# A nanobody against a DinI family protein

The target is a small protein of the DinI family, and the binder is a nanobody of 121 residues. The site spans parts of the target's helices and strands and the adjoining loops, mixing charged side chains with aliphatic and aromatic ones.

Target sequence: MKIELAIDRMKKLPDGAIPELESELLKRLSKQFDNCQLTIKRASNDGLSVFGGDKNEVEQILQETWESADEWFY

Starting nanobody: QVQLVESGGGLVQAGGSLRLSCAASGFTGPVIFSYWYRQAPGKEREWVAAITSKGRRTRYADSVKGRFTISRDNAKNTVYLQMNSLKPEDTAVYYCNVLELLTPVRGAEYWGQGTQVTVSA

The predicted pose of the binder on its target:
């Protein structure tokens, strides 16, 4: 399963915040799906593309990951 | 309608302290992060501090670490910036910035109007 996440220009995340999100999100995705590949990039718009899986299931995990930022944001 | 209102700016001598407030209202979704930014004359806006929605994690720019403290009071929907040991280099307009999650993918950003902080030598 391939997941591509575009994060729009959210103002000035601290250095390392995107790798931290990537690590946590991939960890949670891998608990439910096999062979997950995750790419996160900064772009002019927010976006999510899911190949070889259910976009709604990935969206739910993504929402839960954002809402729990107190657990993984350093 | 989302509103962010900063207050607490002013004129202070070097070595002094100020406490900024950012009162927030009108969100319909979860707030994920809150930030302070600043913009000095002739410079680009720069990040100062960040705090998570429950306040468990905070982050600071190297230039303010040890002098500034970000905090929040969720009962008042207010984020604070305690600024101690102020230097003339801290002179700027300080902005509150908030990220709200609208959908699992889409976030919305909101900015306040800013509050002026002036630190005299």
């Amino acid at each position: 399963m391939k997941i591509e996440l575009a994060i729009d220009r959210m103002k000035k995340l601290p250095d390392g915040a995107i790798p931290e999100l990537e690590s946590e999100l991939l960890k949670r995705l891998s608990k439910q799906f096999d062979n997950c590949q995750l790419t996160i990039k900064r772009a002019s718009n927010d976006g999510l593309s899911v190949f070889g899986g259910d976009k709604n299931e990935v969206e739910q995990i993504l929402q839960e990951t954002w809402e729990s930022a107190d657990e993984w944001f350093y | 309608q989302v509103q962010l209102v900063e207050s607490g700016g002013g004129l202070v001598q070097a070595g002094g302290s100020l406490r900024l407030s950012c009162a927030a209202s009108g969100f319909t979704g979860p707030v994920i992060f809150s930030y302070w930014y600043r913009q000095a004359p002739g410079k680009e806006r720069e990040w100062v501090a960040a705090i998570t929605s429950k306040g468990r994690r905070t982050r600071y720019a190297d230039s303010v670490k040890g002098r500034f403290t970000i905090s929040r009071d969720n009962a008042k929907n207010t984020v604070y910036l305690q600024m101690n040991s102020l230097k003339p280099e801290d002179t700027a307009v300080y902005y509150c910035n908030v990220l709200e999650l609208l959908t699992p993918v889409r976030g919305a950003e909101y900015w306040g109007q800013g509050t002026q902080v002036t630190v005299s030598a």

All structures and binding effects here are model predictions, not experimental findings. Residues are numbered sequentially along each chain, not by an antibody scheme. Each round makes one or more swaps in the reference, the best design so far.

## 1. Binder positions 33 and 59

With methionine in place of Phe33 and tryptophan in place of Arg59, predicted affinity falls. Phe33, in CDR1, lies against the target's Trp66, Ala69 and Phe73, whereas methionine reaches only Pro14. In CDR2, tryptophan keeps Arg59's contact with target Phe73 but loses its hydrogen bonds to the backbone of Asp15 and Tyr74. Either swap could be responsible.

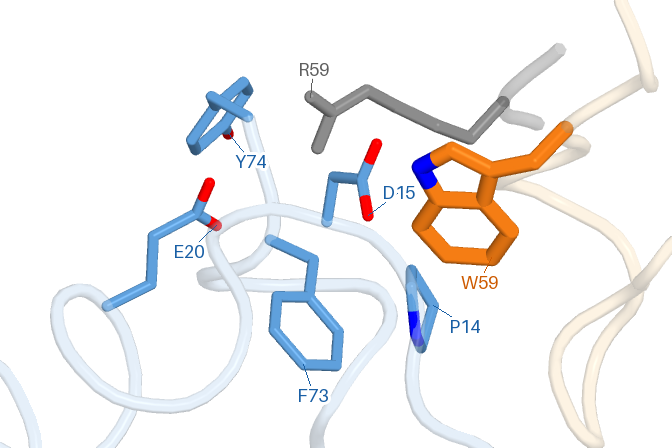
Tryptophan (orange) in place of Arg59 (gray), with the target's Pro14, Asp15, Glu20, Phe73 and Tyr74 (blue). These views use one predicted model apiece and draw its polar contacts as dashes; a bond that most other predictions lack is treated as absent in the text.

## 2. Binder positions 33 and 97

Provided alanine replaces Phe33 and glutamine replaces Asn97, the binder's hold is expected to loosen sharply. No reliable pose emerges. Asn97, in CDR3, has no stable contact to lose, so suspicion falls on removing the ring from the target's aromatic patch, though neither swap is tested alone.

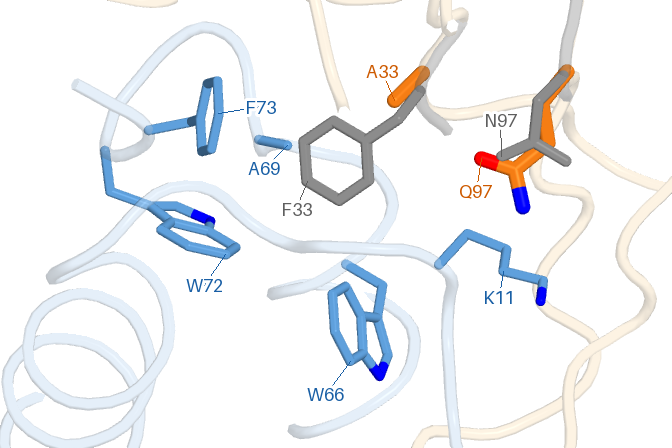
Alanine at 33 and glutamine at 97, laid onto the earlier pose, with target Lys11, Trp66, Ala69, Trp72 and Phe73.

## 3. Binder position 109

Leucine in place of Glu109 likely makes a tighter binder. The CDR3 glutamate rests against target Lys11 without forming a salt bridge, while leucine touches both Lys11 and Lys12. Lysine has a long hydrocarbon stem, which probably offers leucine a nonpolar surface. This design becomes the reference.

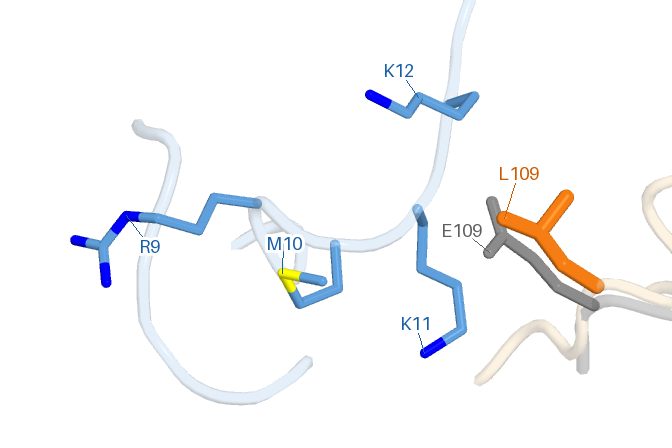
Leucine in place of Glu109, with target Arg9, Met10, Lys11 and Lys12.

## 4. Binder position 106

According to the prediction, asparagine in place of Arg106 makes the binder worse at holding the target. The arginine only grazes target Asp46. Asparagine gains a hydrogen bond to target Lys11, but neighboring Gly107 loses its backbone bond to Asp46, apparently a poor trade for CDR3.

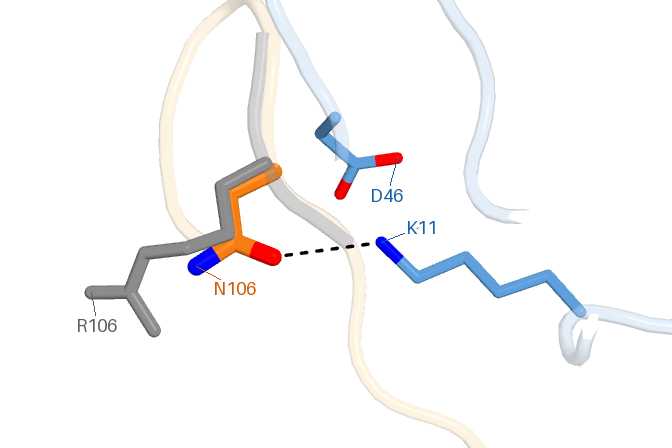
Asparagine in place of Arg106, with target Lys11 and Asp46.

## 5. Binder positions 56 and 108

With serine in place of Arg56 and arginine in place of Ala108, predicted affinity stays about where it was. Serine preserves the CDR2 backbone bond to target Asp70 and exchanges arginine's packing for a side-chain hydrogen bond. Neither residue at 108 settles against the target. The reference is unchanged.

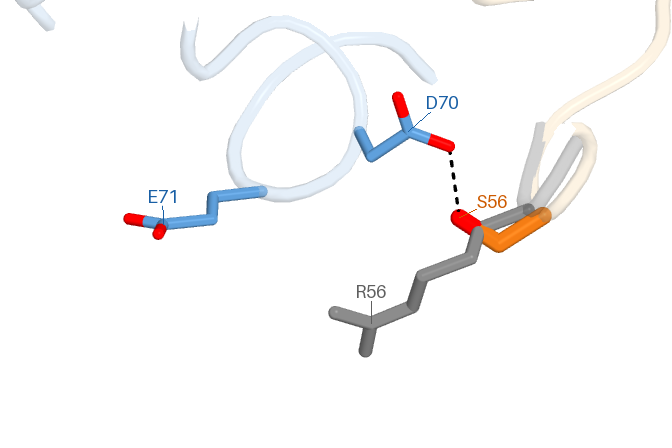
Serine in place of Arg56, with target Asp70 and Glu71.

## 6. Binder position 52

Provided glycine stands in place of Thr52, the modelled hold loosens greatly. The threonine hydrogen-bonds to target Asp70 and nestles against Ala69 and Phe73; without it, the model cannot place the binder with confidence. Glycine offers neither hydroxyl nor methyl, and its flexibility may also unsettle CDR2.

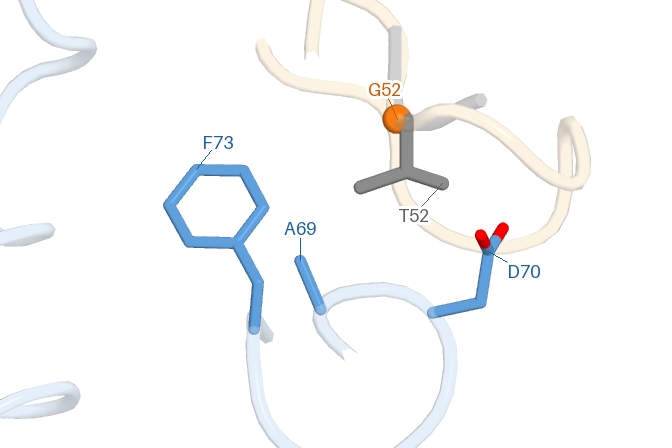
Glycine in place of Thr52, laid onto the earlier pose, with target Ala69, Asp70 and Phe73.

## 7. Binder position 104

Alanine in place of Pro104 likely leaves the binder neither tighter nor looser. It covers the same target residues, Glu59 and Gln63, and adds a backbone hydrogen bond to Gln63, while binder Tyr35 slips off target Leu13. The proline ring seems dispensable, but the reference keeps it.

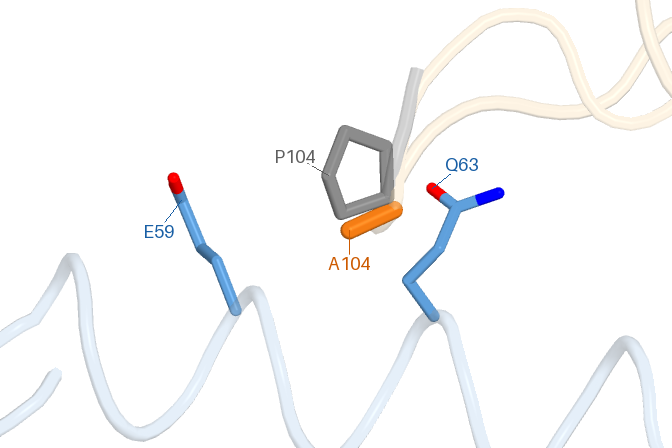
Alanine in place of Pro104, with target Glu59 and Gln63.

## 8. Binder positions 33 and 101

According to the prediction, tryptophan in place of Phe33 with asparagine in place of Leu101 makes the binder far worse at holding the target. No dependable pose is found. In the current reference, Phe33 fits among target Leu13, Pro14, Ala69 and Phe73, and Leu101 rests on Gln63 and Trp66. Tryptophan may crowd the first patch, or asparagine may be too polar for the second.

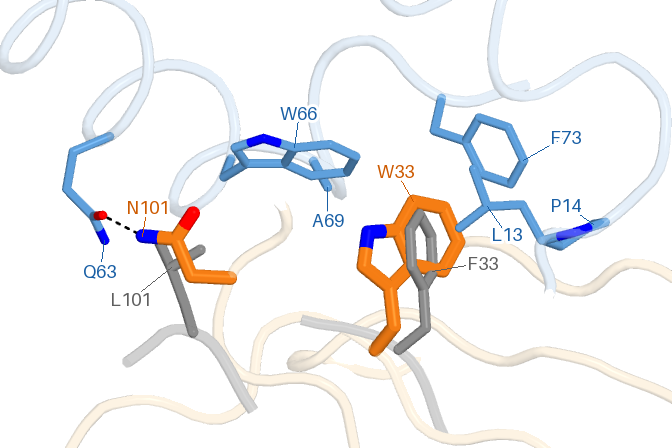
Tryptophan at 33 and asparagine at 101, with target Leu13, Pro14, Gln63, Trp66, Ala69 and Phe73.

## 9. Binder positions 59 and 104

With phenylalanine in place of Arg59 and lysine in place of Pro104, computed affinity falls steeply. Phenylalanine meets only target Pro14, giving up arginine's backbone partners, its contact with Phe73 and the salt bridge it now makes with Glu20. Lysine retains target Glu59 but leaves Gln63. As in round 1, an aromatic ring cannot reproduce arginine's polar bonds, although the second swap again clouds the cause.

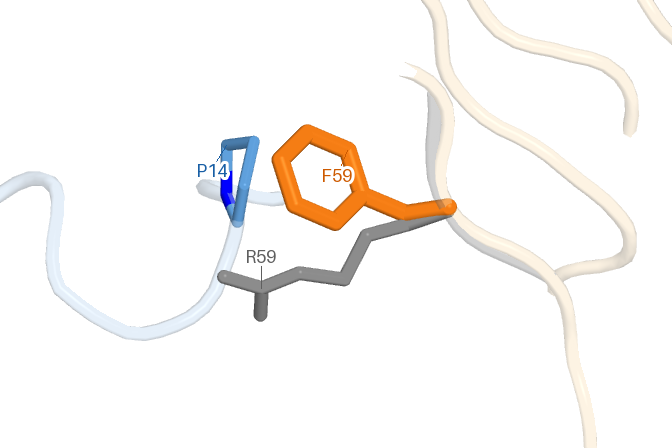
Phenylalanine in place of Arg59, the old binder laid onto the new pose, with target Pro14.

## 10. Binder position 97

Provided aspartate takes the place of Asn97, the hold is predicted to loosen. Asparagine just brushes target Lys12, and aspartate, despite its complementary charge, makes no lasting contact. Binder Leu109 also loses Lys12, and Tyr35 loses target Leu13. The charge may disturb packing along this target loop.

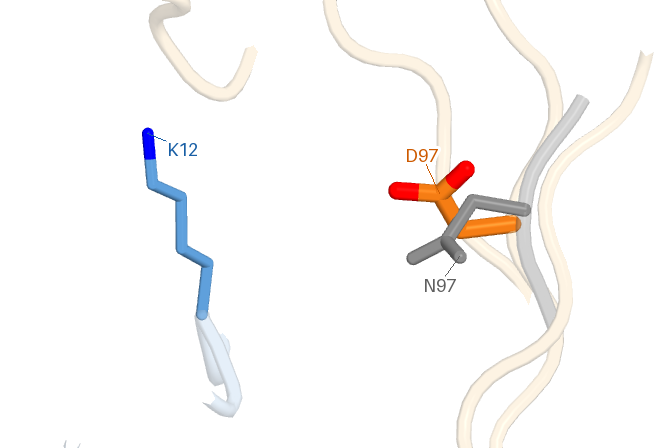
Aspartate in place of Asn97, with target Lys12.

## 11. Binder position 109

Arginine in place of Leu109 likely makes a looser binder. It keeps target Lys12 but loses Lys11, and binder Val105 and Gly107 both let go of target Asp46. Repulsion from the lysines is plausible, but since leucine also outperforms glutamate, the broader preference seems to be for a nonpolar side chain.

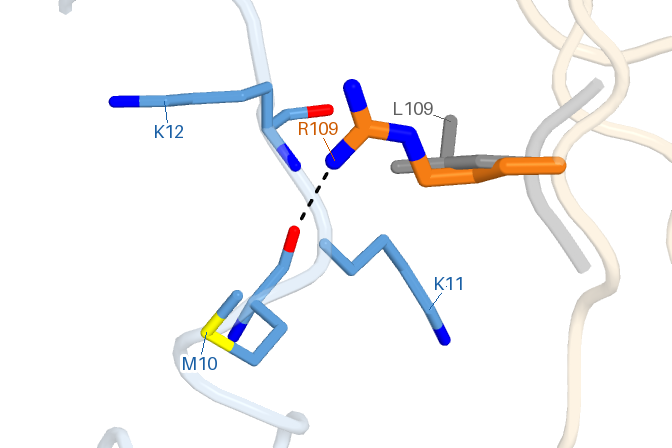
Arginine in place of Leu109, with target Met10, Lys11 and Lys12.

## 12. Binder positions 35 and 53

According to the prediction, glutamine in place of Tyr35 with glycine in place of Ser53 makes the binder better at holding the target. Glutamine keeps tyrosine's hydrogen bond to the target's Lys12 backbone and its contact with Pro14, but leaves Leu13. Glycine gives up serine's bond to target Asp70. Elsewhere, the binder's Phe33, Trp47 and Val105 newly reach the target's Ala17, Asp15 and Glu59, respectively, suggesting a better overall seating. Neither swap can be credited alone, and both enter the reference.

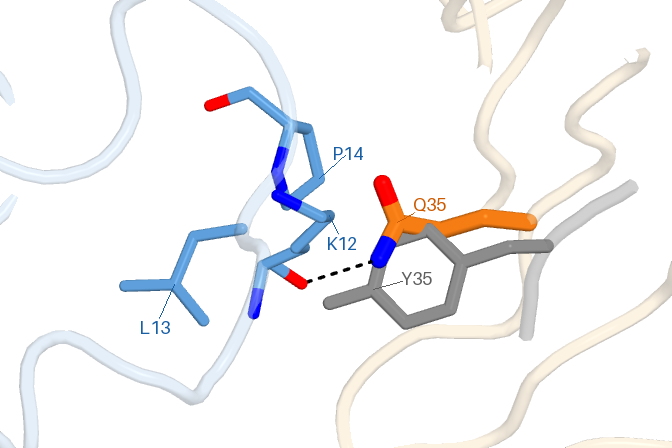
Glutamine in place of Tyr35, with target Lys12, Leu13 and Pro14.

## 13. Binder position 105

With phenylalanine in place of Val105, modelled affinity stays roughly level. The ring keeps valine's contacts with target Gly47, Leu48 and Glu59 but loses Asp46, and binder Leu101 parts from target Gln63. This spot appears to accommodate bulk without rewarding it, and valine remains.

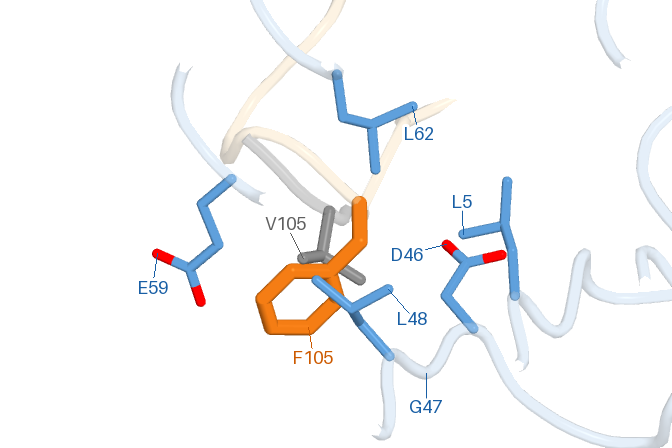
Phenylalanine in place of Val105, with target Leu5, Asp46, Gly47, Leu48, Glu59 and Leu62.

## 14. Binder position 33

Provided tyrosine is in place of Phe33, the hold is expected to loosen drastically. The ring leaves target Ala17, Ala69 and Phe73, lying instead on Leu13 and Pro14 and hydrogen-bonding to the Lys12 backbone. The added hydroxyl seems to displace it from a nonpolar seat. Together with the earlier variants here, this suggests a close fit specific to phenylalanine.

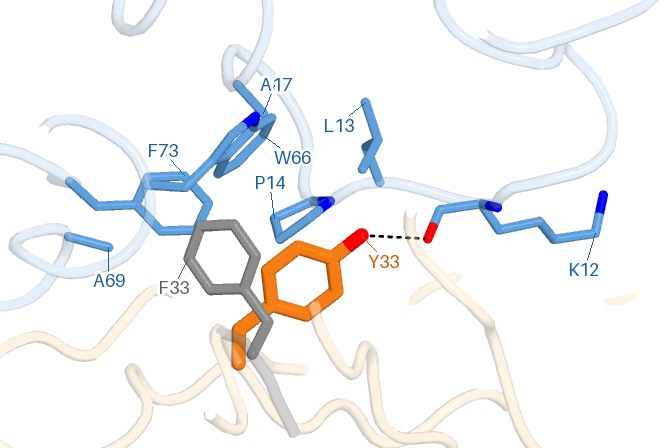
Tyrosine in place of Phe33, with target Lys12, Leu13, Pro14, Ala17, Trp66, Ala69 and Phe73.

## 15. Binder position 107

Leucine in place of Gly107 likely makes a much tighter binder. The backbone hydrogen bonds to target Lys11 and Asp46 survive, and the new side chain leans on target Trp66. Binder Phe33 also regains target Leu13. The gain probably comes from covering an aromatic surface without sacrificing the loop's anchors. This design becomes the reference.

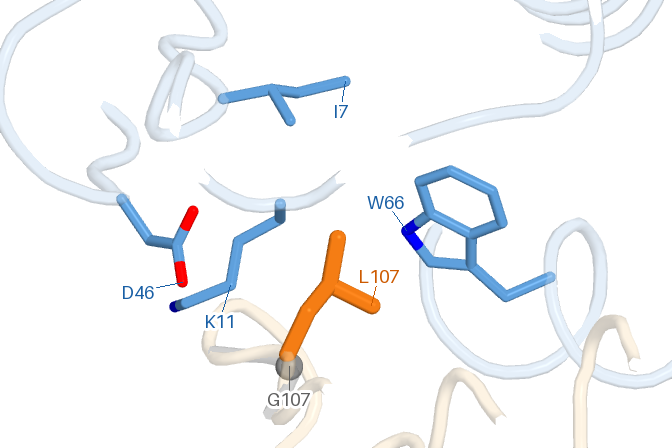
Leucine in place of Gly107, with target Ile7, Lys11, Asp46 and Trp66.

## 16. Binder position 105

According to the prediction, histidine in place of Val105 makes the binder no better or worse at holding the target. Histidine stays on target Gly47 and Leu48, loses Asp46 and hydrogen-bonds to Glu59. Neighboring Pro104 gains contacts with target Leu62 and Trp66. The changes seem to cancel, and valine stays.

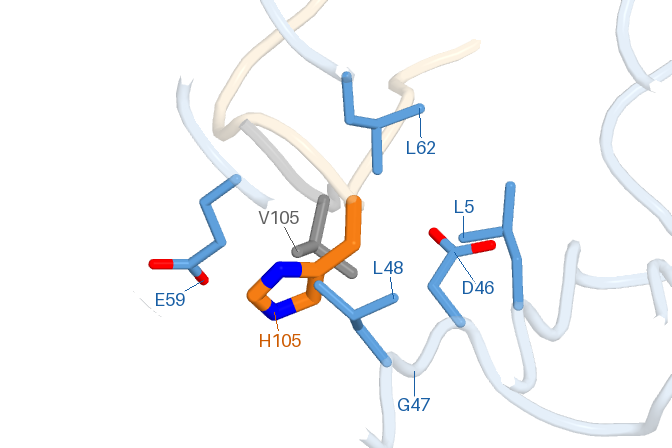
Histidine in place of Val105, with target Leu5, Asp46, Gly47, Leu48, Glu59 and Leu62.

## 17. Binder positions 32 and 105

With serine in place of Ile32 and threonine in place of Val105, predicted affinity drops heavily. Serine trades isoleucine's packing on target Trp66 for a hydrogen bond to that residue's backbone. Threonine retains only target Leu48, and binder Leu107 loses its bond to target Asp46. Uncovering Trp66 may be costly, but the two swaps cannot be separated.

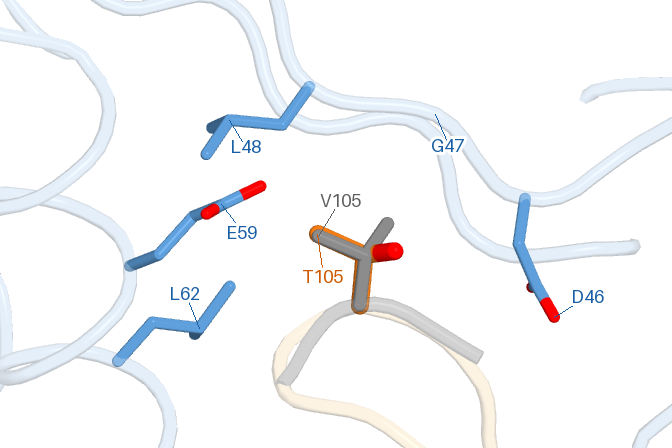
Threonine in place of Val105, with target Asp46, Gly47, Leu48, Glu59 and Leu62.

## What this target wants

The best design is that of round 15, carrying Gln35, Gly53, Leu107 and Leu109. It is predicted to bind far better than the starting nanobody, with a confidently modelled interface.

Final nanobody: QVQLVESGGGLVQAGGSLRLSCAASGFTGPVIFSQWYRQAPGKEREWVAAITGKGRRTRYADSVKGRFTISRDNAKNTVYLQMNSLKPEDTAVYYCNVLELLTPVRLALYWGQGTQVTVSA

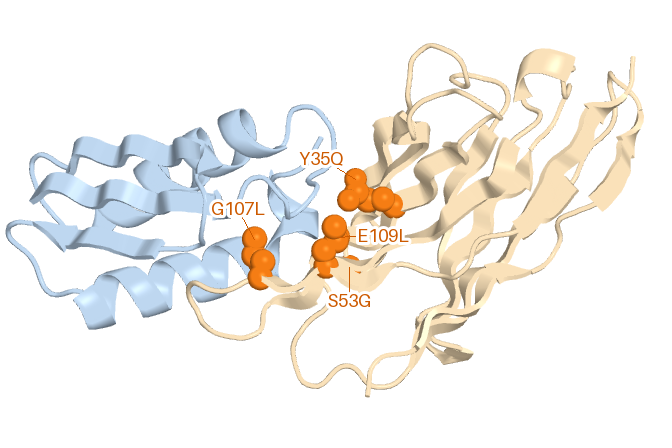
The final complex, with the target pale blue, the binder pale orange and the side chains that differ from the start as orange spheres.

The predictions favor a nonpolar center. Binder Phe33 sits among target Leu13, Pro14, Ala17, Ala69 and Phe73, while binder Ile32, Leu101 and Leu107 cover target Trp66. At binder position 109, leucine suits the target's lysine pair better than either charge tried.

Around that center, they favor keeping the polar anchors. Binder Thr52 and the CDR2 backbone hold target Asp70, binder Arg59 reaches target Asp15, Glu20 and Tyr74, and the backbone at binder position 107 grips target Lys11 and Asp46. Gln35 and Gly53 are supported only as a pair. There is latitude for alanine at 104 and for phenylalanine or histidine at 105.

The predictions argue against replacing Phe33, stripping Thr52, putting aspartate at 97 or asparagine at 106, and breaking the backbone bond to target Asp46. On evidence from paired swaps only, they also disfavor aromatic rings at binder position 59 and small polar side chains at 32 and 101.